User: The target is a thioredoxin family protein from an unclassified Anaeromyxobacter, possibly just one domain of it. The site in question spans helix, strand and loop residues, and the binder is a nanobody.

Target sequence: LPALGALAAAPAPTASGPALVELVSRSCPICRSMEPVVAEAERGCPGAHVRRRLVEEPEGAALARRHAVRGVPTFLVLDGAGRELRRLVGAQPVDALTDALQLATGRICDARPVKGREPARGG

Starting nanobody: EVQLVESGGGLVQAGESLRLSCAASGSISSDAVWGWYRQPPGKQREGVAAIASLDITIYAESVKGRFAISKANAKNTVYLQMNSLRPEDTAVYYCKVTQGASYYWGQGTQVTVSS

A model of the two together, with the target as the first chain:
């Protein structure tokens, strides 16, 4: 039964689809302020999670280098091959993270609640 | 300061098709996410379809196989082709664009599917 041989080939499973990765650093107040916003977005997209990676650690550093990330926090939506589908830089509203999680999961997240217009209001 | 204008709604019979358009009146980056949402009578707004960079598309289960989202970057326009329409598809359809820290909603277009 050759099914067991396939297990030996799976030690490099890419994410089972696009992933949302948040690059952060240990000393990043904006990154910490994003924690409740990320949690809210995850609640609106059951089963979806933001993968947090420190740029001071090997995996985070490699991602930052590969994607030319120049600041934190930076959110990357990656496909299963690690290609960048979308990037969000700096503090983000929950709506933007929800859209990113939709890409990461391949599912439409619930758009509720819709509270109003864009957060970057003119003057 | 992007403005979104939906068009293409109307009254149709069950089984027929409609194509919605959403045109943006401002600069939209190629990595923006466009989405269609709908609000059925007396219900909460719900997501229908989304399209992002590299033409990645996502659909609600209730519309998979019947609806198709597409975009024309040169026209700053996203489309929703709605085939095999059902009375349950009756709703106001809204376009949404997200880019960077900003997001924008259109004013909506009514789709009514009679049985």

How should I read the results?

Model: All structures, and all verdicts on whether binding rises, falls or holds, are computed rather than measured. Each variant carries replacements in the nanobody and is compared with the baseline, the best design so far. Numbering runs sequentially along each chain, not by an antibody scheme.

User: What happens with p.Ser53Pro in CDR2, plus p.Tyr103Gly and p.Tyr104Phe in CDR3?

Model: Computed binding stays about level. Neither the starting design nor this variant has a reliable pose, so there are no contacts to compare, and the start remains the baseline.

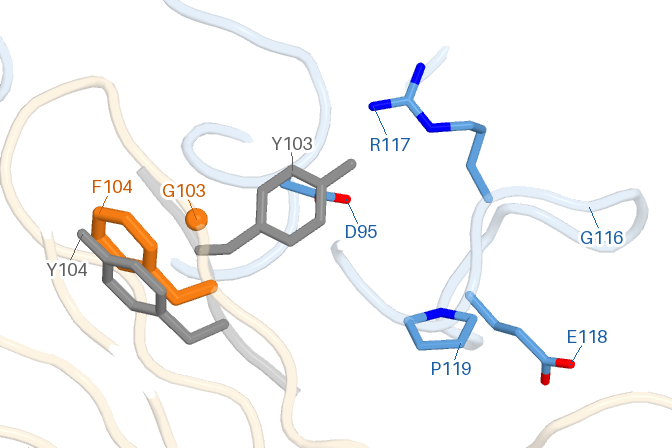
p.Tyr103Gly and p.Tyr104Phe with target Asp95, Arg117 and Glu118; old side chains are gray, new ones orange and target residues blue. The close-ups each come from a single predicted structure, whose polar contacts are dashed; some don't hold up in repeat predictions, and the text doesn't count them.

User: And p.Ala32Pro in CDR1, with p.Lys96Asn and p.Tyr103His in CDR3?

Model: The predicted effect is negative. Proline restricts the backbone and asparagine removes a positive charge, but with the pose still uncertain, neither can be blamed.

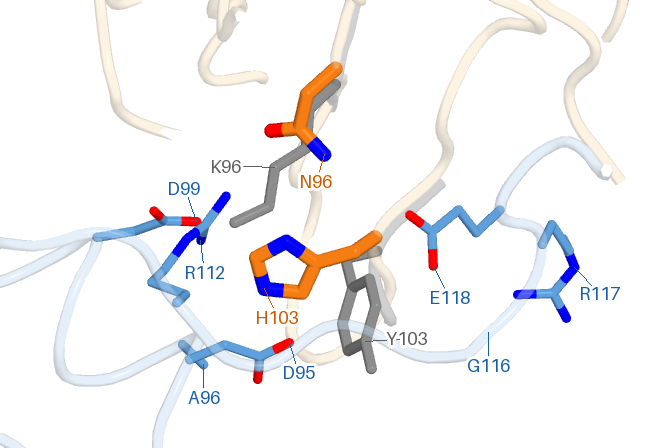
p.Tyr103His and p.Lys96Asn with target Asp95, Ala96 and Asp99.

User: How about p.Val33Ala, p.Tyr59Arg and p.Tyr103Glu, one in each CDR?

Model: This is a poorer predicted binder. One side chain shrinks and two aromatic rings give way to charged groups, though no dependable contacts show which matters.

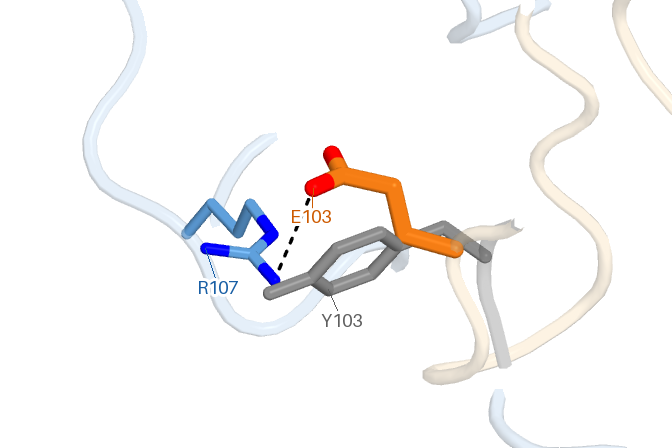
p.Tyr103Glu with target Arg107, the old binder overlaid on the new pose.

User: What does p.Tyr104Val do alone?

Model: Predicted binding is essentially unchanged. The nanobody remains without a settled pose, so this says little about what the position prefers.

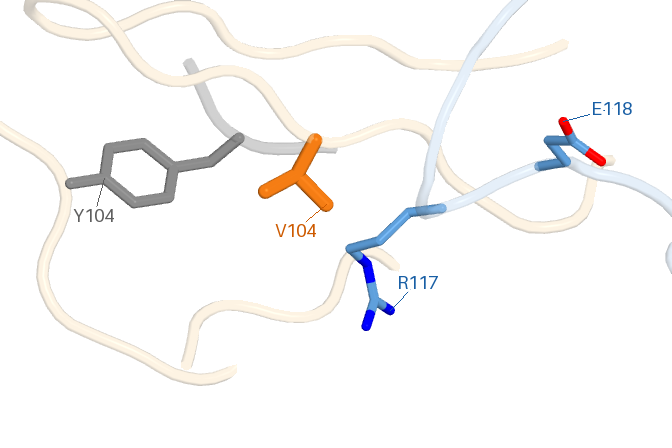
p.Tyr104Val with target Arg117 and Glu118.

User: What about p.Ile56Arg in CDR2 with p.Ser102Ile in CDR3?

Model: Computed binding goes down. CDR2 trades a hydrophobic side chain for a charged one while CDR3 gains a hydrophobic one, but no trustworthy pose explains the drop.

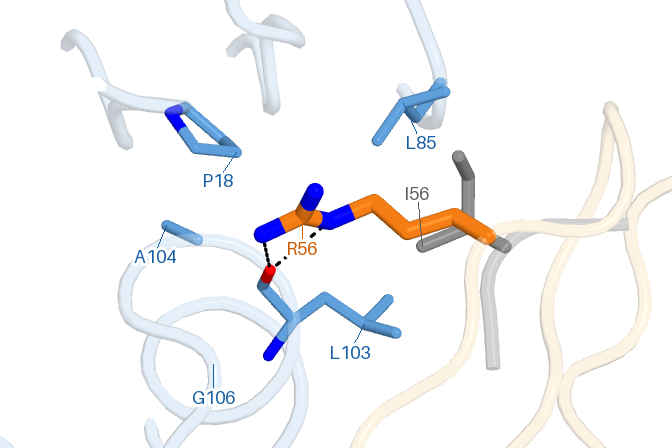
p.Ile56Arg with target Leu85, Leu103 and Ala104.

User: And p.Val33Ser in CDR1, with p.Gly100Lys and p.Tyr103Trp in CDR3?

Model: The predicted effect is neutral. Despite changes in size and charge, the nanobody's placement stays unresolved.

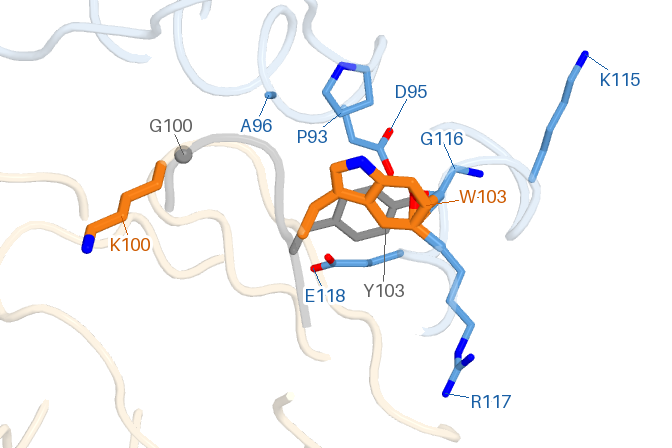
p.Tyr103Trp and p.Gly100Lys with target Pro93, Asp95 and Arg117.

User: How do p.Ser53Thr, p.Ile56Thr and p.Lys96Arg fare together?

Model: The variant is expected to be a weaker binder. Position 96 keeps its charge and position 56 becomes more polar, but the pose is too uncertain to give a cause. The baseline is still the starting design.

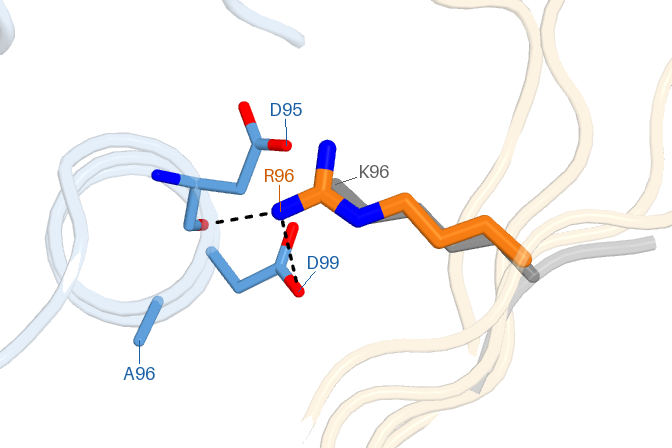
p.Lys96Arg with target Asp95, Ala96 and Asp99.

User: What comes of p.Ala32Trp in CDR1 with p.Tyr104Phe in CDR3?

Model: Computed binding goes up, and this becomes the baseline. A credible pose now appears, in which Trp32 makes a backbone hydrogen bond with target Arg86 and Phe104 just grazes target Arg121. These modest contacts do not reveal which replacement settles the pose.

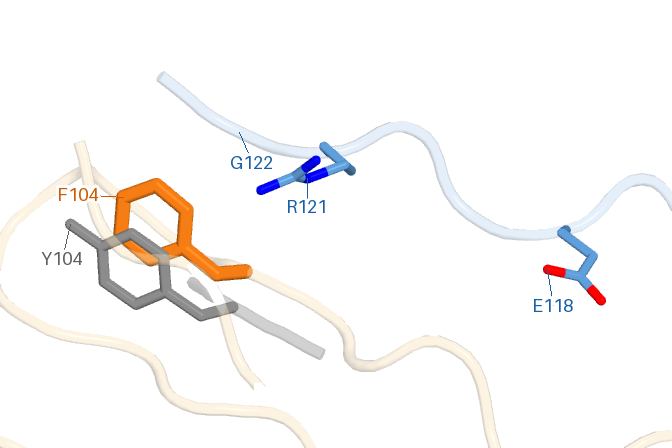
p.Tyr104Phe with target Glu118, Arg121 and Gly122.

User: What about p.Asp31Gln in CDR1, with p.Ala50Ser and p.Ile58Leu in CDR2?

Model: The predicted effect is negative, and the pose becomes unreliable. In the baseline, Asp31 has a backbone hydrogen bond with target Arg86, and Ala50 brushes target Gln102 and Ile108. Ile58 nestles against target Gln102, Leu103, Gly106, Arg107 and Ile108. Leucine's different branching might spoil that fit, but the other replacements could equally be responsible.

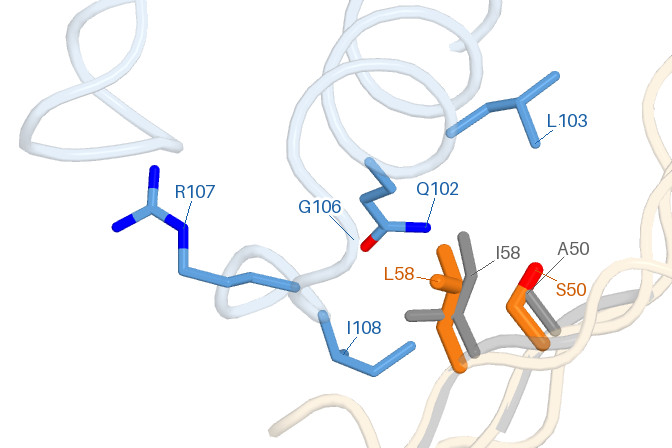
p.Ile58Leu and p.Ala50Ser with target Gln102, Leu103 and Ile108.

User: And p.Ile58Trp by itself?

Model: It is a far poorer predicted binder. Ile58's packing along the target from Gln102 to Ile108 gives way to no dependable pose at all. Tryptophan is also hydrophobic, so this spot probably selects for size and shape as well.

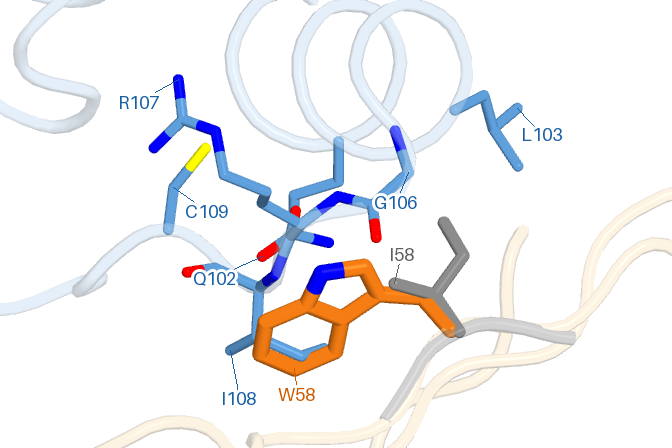
p.Ile58Trp with target Gln102, Leu103 and Ile108, the variant overlaid on the earlier pose.

User: What does p.Gly100Ala do in CDR3?

Model: Computed binding holds about steady. Gly100 only skims target Arg86, Gln92 and Ala96, and alanine similarly skims Arg86, Leu88 and Gln92. A methyl group seems to fit without adding useful packing, and it is not kept.

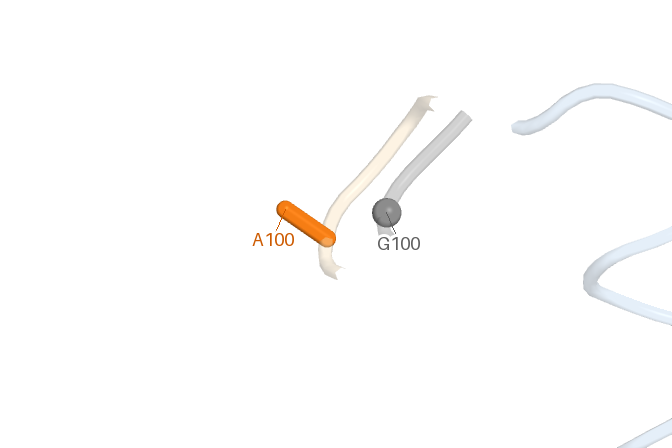
Close-up of p.Gly100Ala, with no target residue near enough to be drawn.

User: And next door, p.Ala101Val?

Model: The predicted effect is negligible. Ala101 has glancing contacts with target Ala91, Gln92, Pro93 and Gly123, whereas valine rests firmly on Pro93 alone. The exchange apparently evens out, so Ala101 stays.

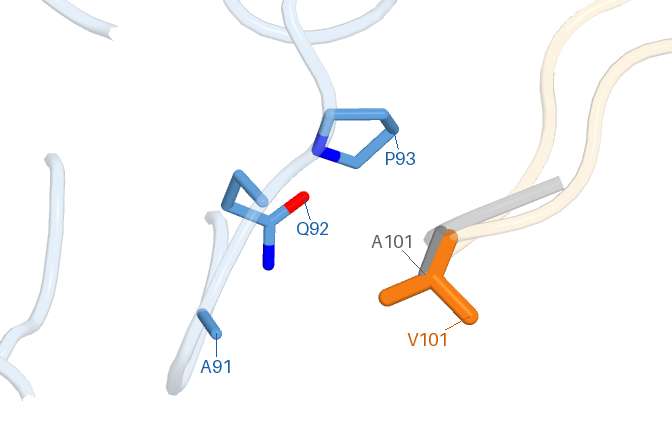
p.Ala101Val with target Ala91, Gln92 and Pro93.

User: How about p.Lys96Ala with p.Gly100Gln?

Model: Computed binding goes down sharply, and no convincing pose remains. The baseline's Lys96 forms a salt bridge with target Asp99, which alanine cannot make. Glutamine might also crowd the place where Gly100 lightly meets target Arg86, Gln92 and Ala96. Either or both could account for the loss.

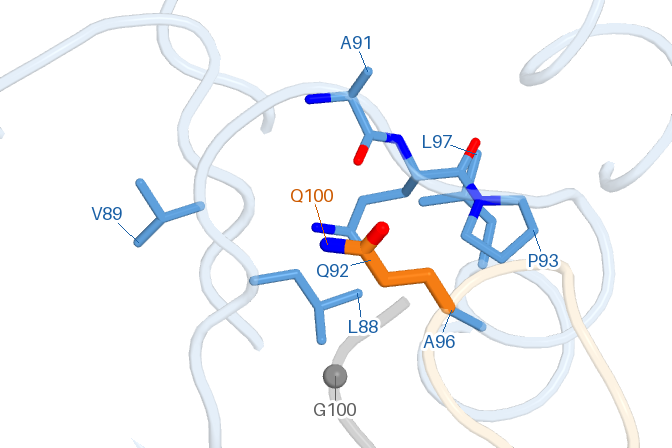
p.Gly100Gln with target Leu88, Gln92 and Ala96, the variant overlaid on the earlier pose.

User: What follows from p.Asp31Tyr, p.Tyr59His and p.Phe104Tyr?

Model: A weaker binder is expected, again with an uncertain pose. Beforehand, Asp31 has its backbone bond with target Arg86, while Tyr59 and Phe104 make only faint contact with target Ile108 and Arg121, respectively. Aspartate's negative charge may be useful near the arginine, but no variant changes it alone.

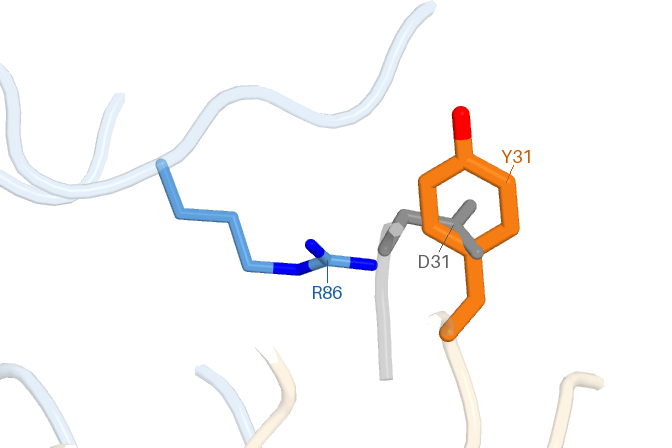
p.Asp31Tyr with target Arg86.

User: What about p.Val33Tyr in CDR1?

Model: This is a much better predicted binder and the new baseline. Val33 lies against target Arg86 and Asp99; tyrosine keeps both contacts and adds a hydrogen bond to target Gln102. Its ring offers a broad packing surface with a polar tip, which plausibly suits these polar neighbors.

Elsewhere, the nanobody's Arg45 and Ala60 gain contact with target Pro119 and Ile108, respectively, and Lys96 gains a salt bridge with target Asp95. Its Tyr37 loses contact with target Ala111. Some of the benefit may therefore come from a wider adjustment of the interface.

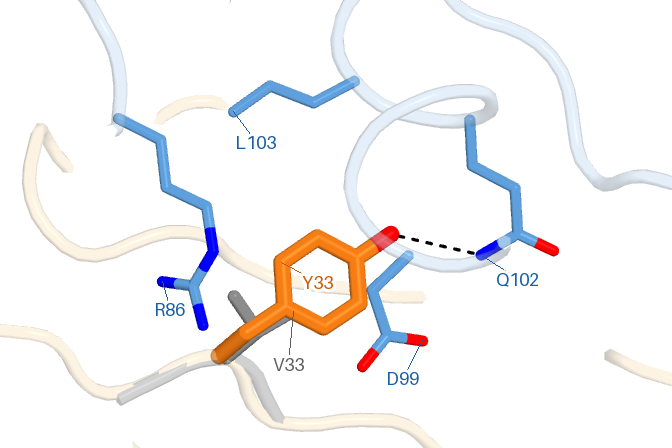
p.Val33Tyr with target Arg86, Asp99, Gln102 and Leu103.

User: And p.Trp32Ala, p.Leu54Asn and p.Tyr103Ile, one in each CDR?

Model: The predicted effect is positive, so all three carry forward. Trp32's backbone bond with target Arg86 dwindles to a light touch with alanine, and Leu54's packing against target Leu85 does likewise with asparagine. Ile103 keeps tyrosine's contacts with target Pro93 and Asp95 but loses its packing and hydrogen bond with target Arg117. The nanobody also gives up Arg45's contact with Pro119 and Lys96's bridge to Asp95. These losses do not explain the gain, and no single replacement can be credited.

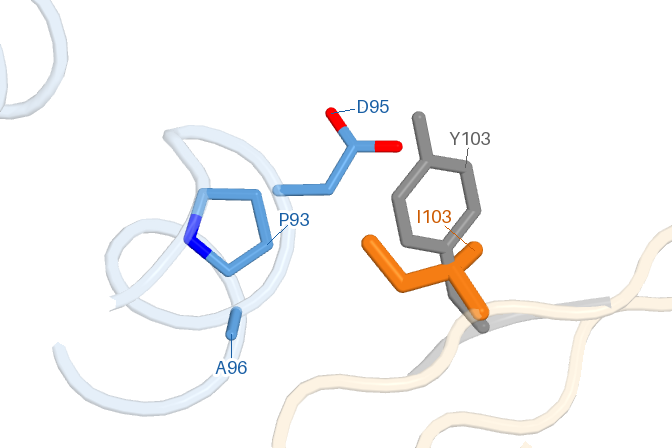
p.Tyr103Ile with target Pro93, Asp95 and Ala96, the old binder overlaid on the new pose.

User: Which design is best overall?

Model: That last variant, which differs from the start by p.Val33Tyr, p.Leu54Asn, p.Tyr103Ile and p.Tyr104Phe. It is expected to be a far stronger binder than the start, and its interface is modelled with confidence.

Final nanobody: EVQLVESGGGLVQAGESLRLSCAASGSISSDAYWGWYRQPPGKQREGVAAIASNDITIYAESVKGRFAISKANAKNTVYLQMNSLRPEDTAVYYCKVTQGASIFWGQGTQVTVSS

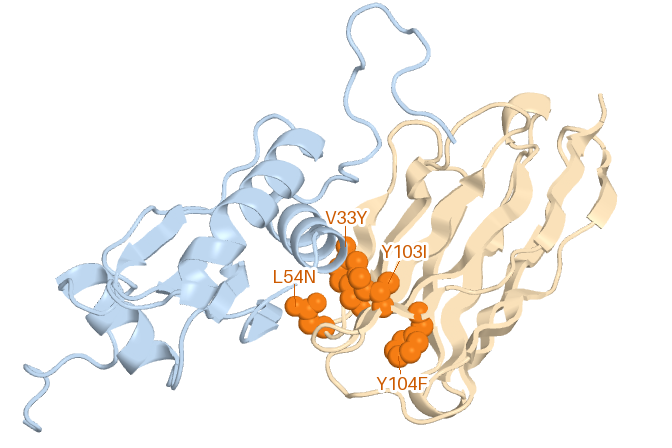
The final complex, with the target pale blue, the binder pale orange and side chains that differ from the start as orange spheres.

User: So what does this target want from a binder?

Model: The predictions favor hydrophobic packing beside a few well-placed polar bonds. The clearest preferences are tyrosine at nanobody position 33, lying on target Arg86 and Asp99 and bonding to Gln102, and a compact, branched isoleucine at 58, fitted against the target between Gln102 and Ile108. The nanobody's Ala52, Ile56 and Ala60 extend the nonpolar contact over target Leu85, Leu103 and Ile108, while its Ile103 covers target Pro93 and Asp95.

On the polar side, target Asp99 takes a salt bridge from Lys96 and a hydrogen bond from Thr98, which also rests on target Ala96. The nanobody's Asp31 makes a backbone bond with target Arg86.

The predictions argue most directly against a bulky ring at 58. Replacing Asp31, Ile56 or Lys96 also looks risky, though each is only changed alongside other residues. Slightly larger side chains at 100 or 101 are tolerated but bring no computed gain.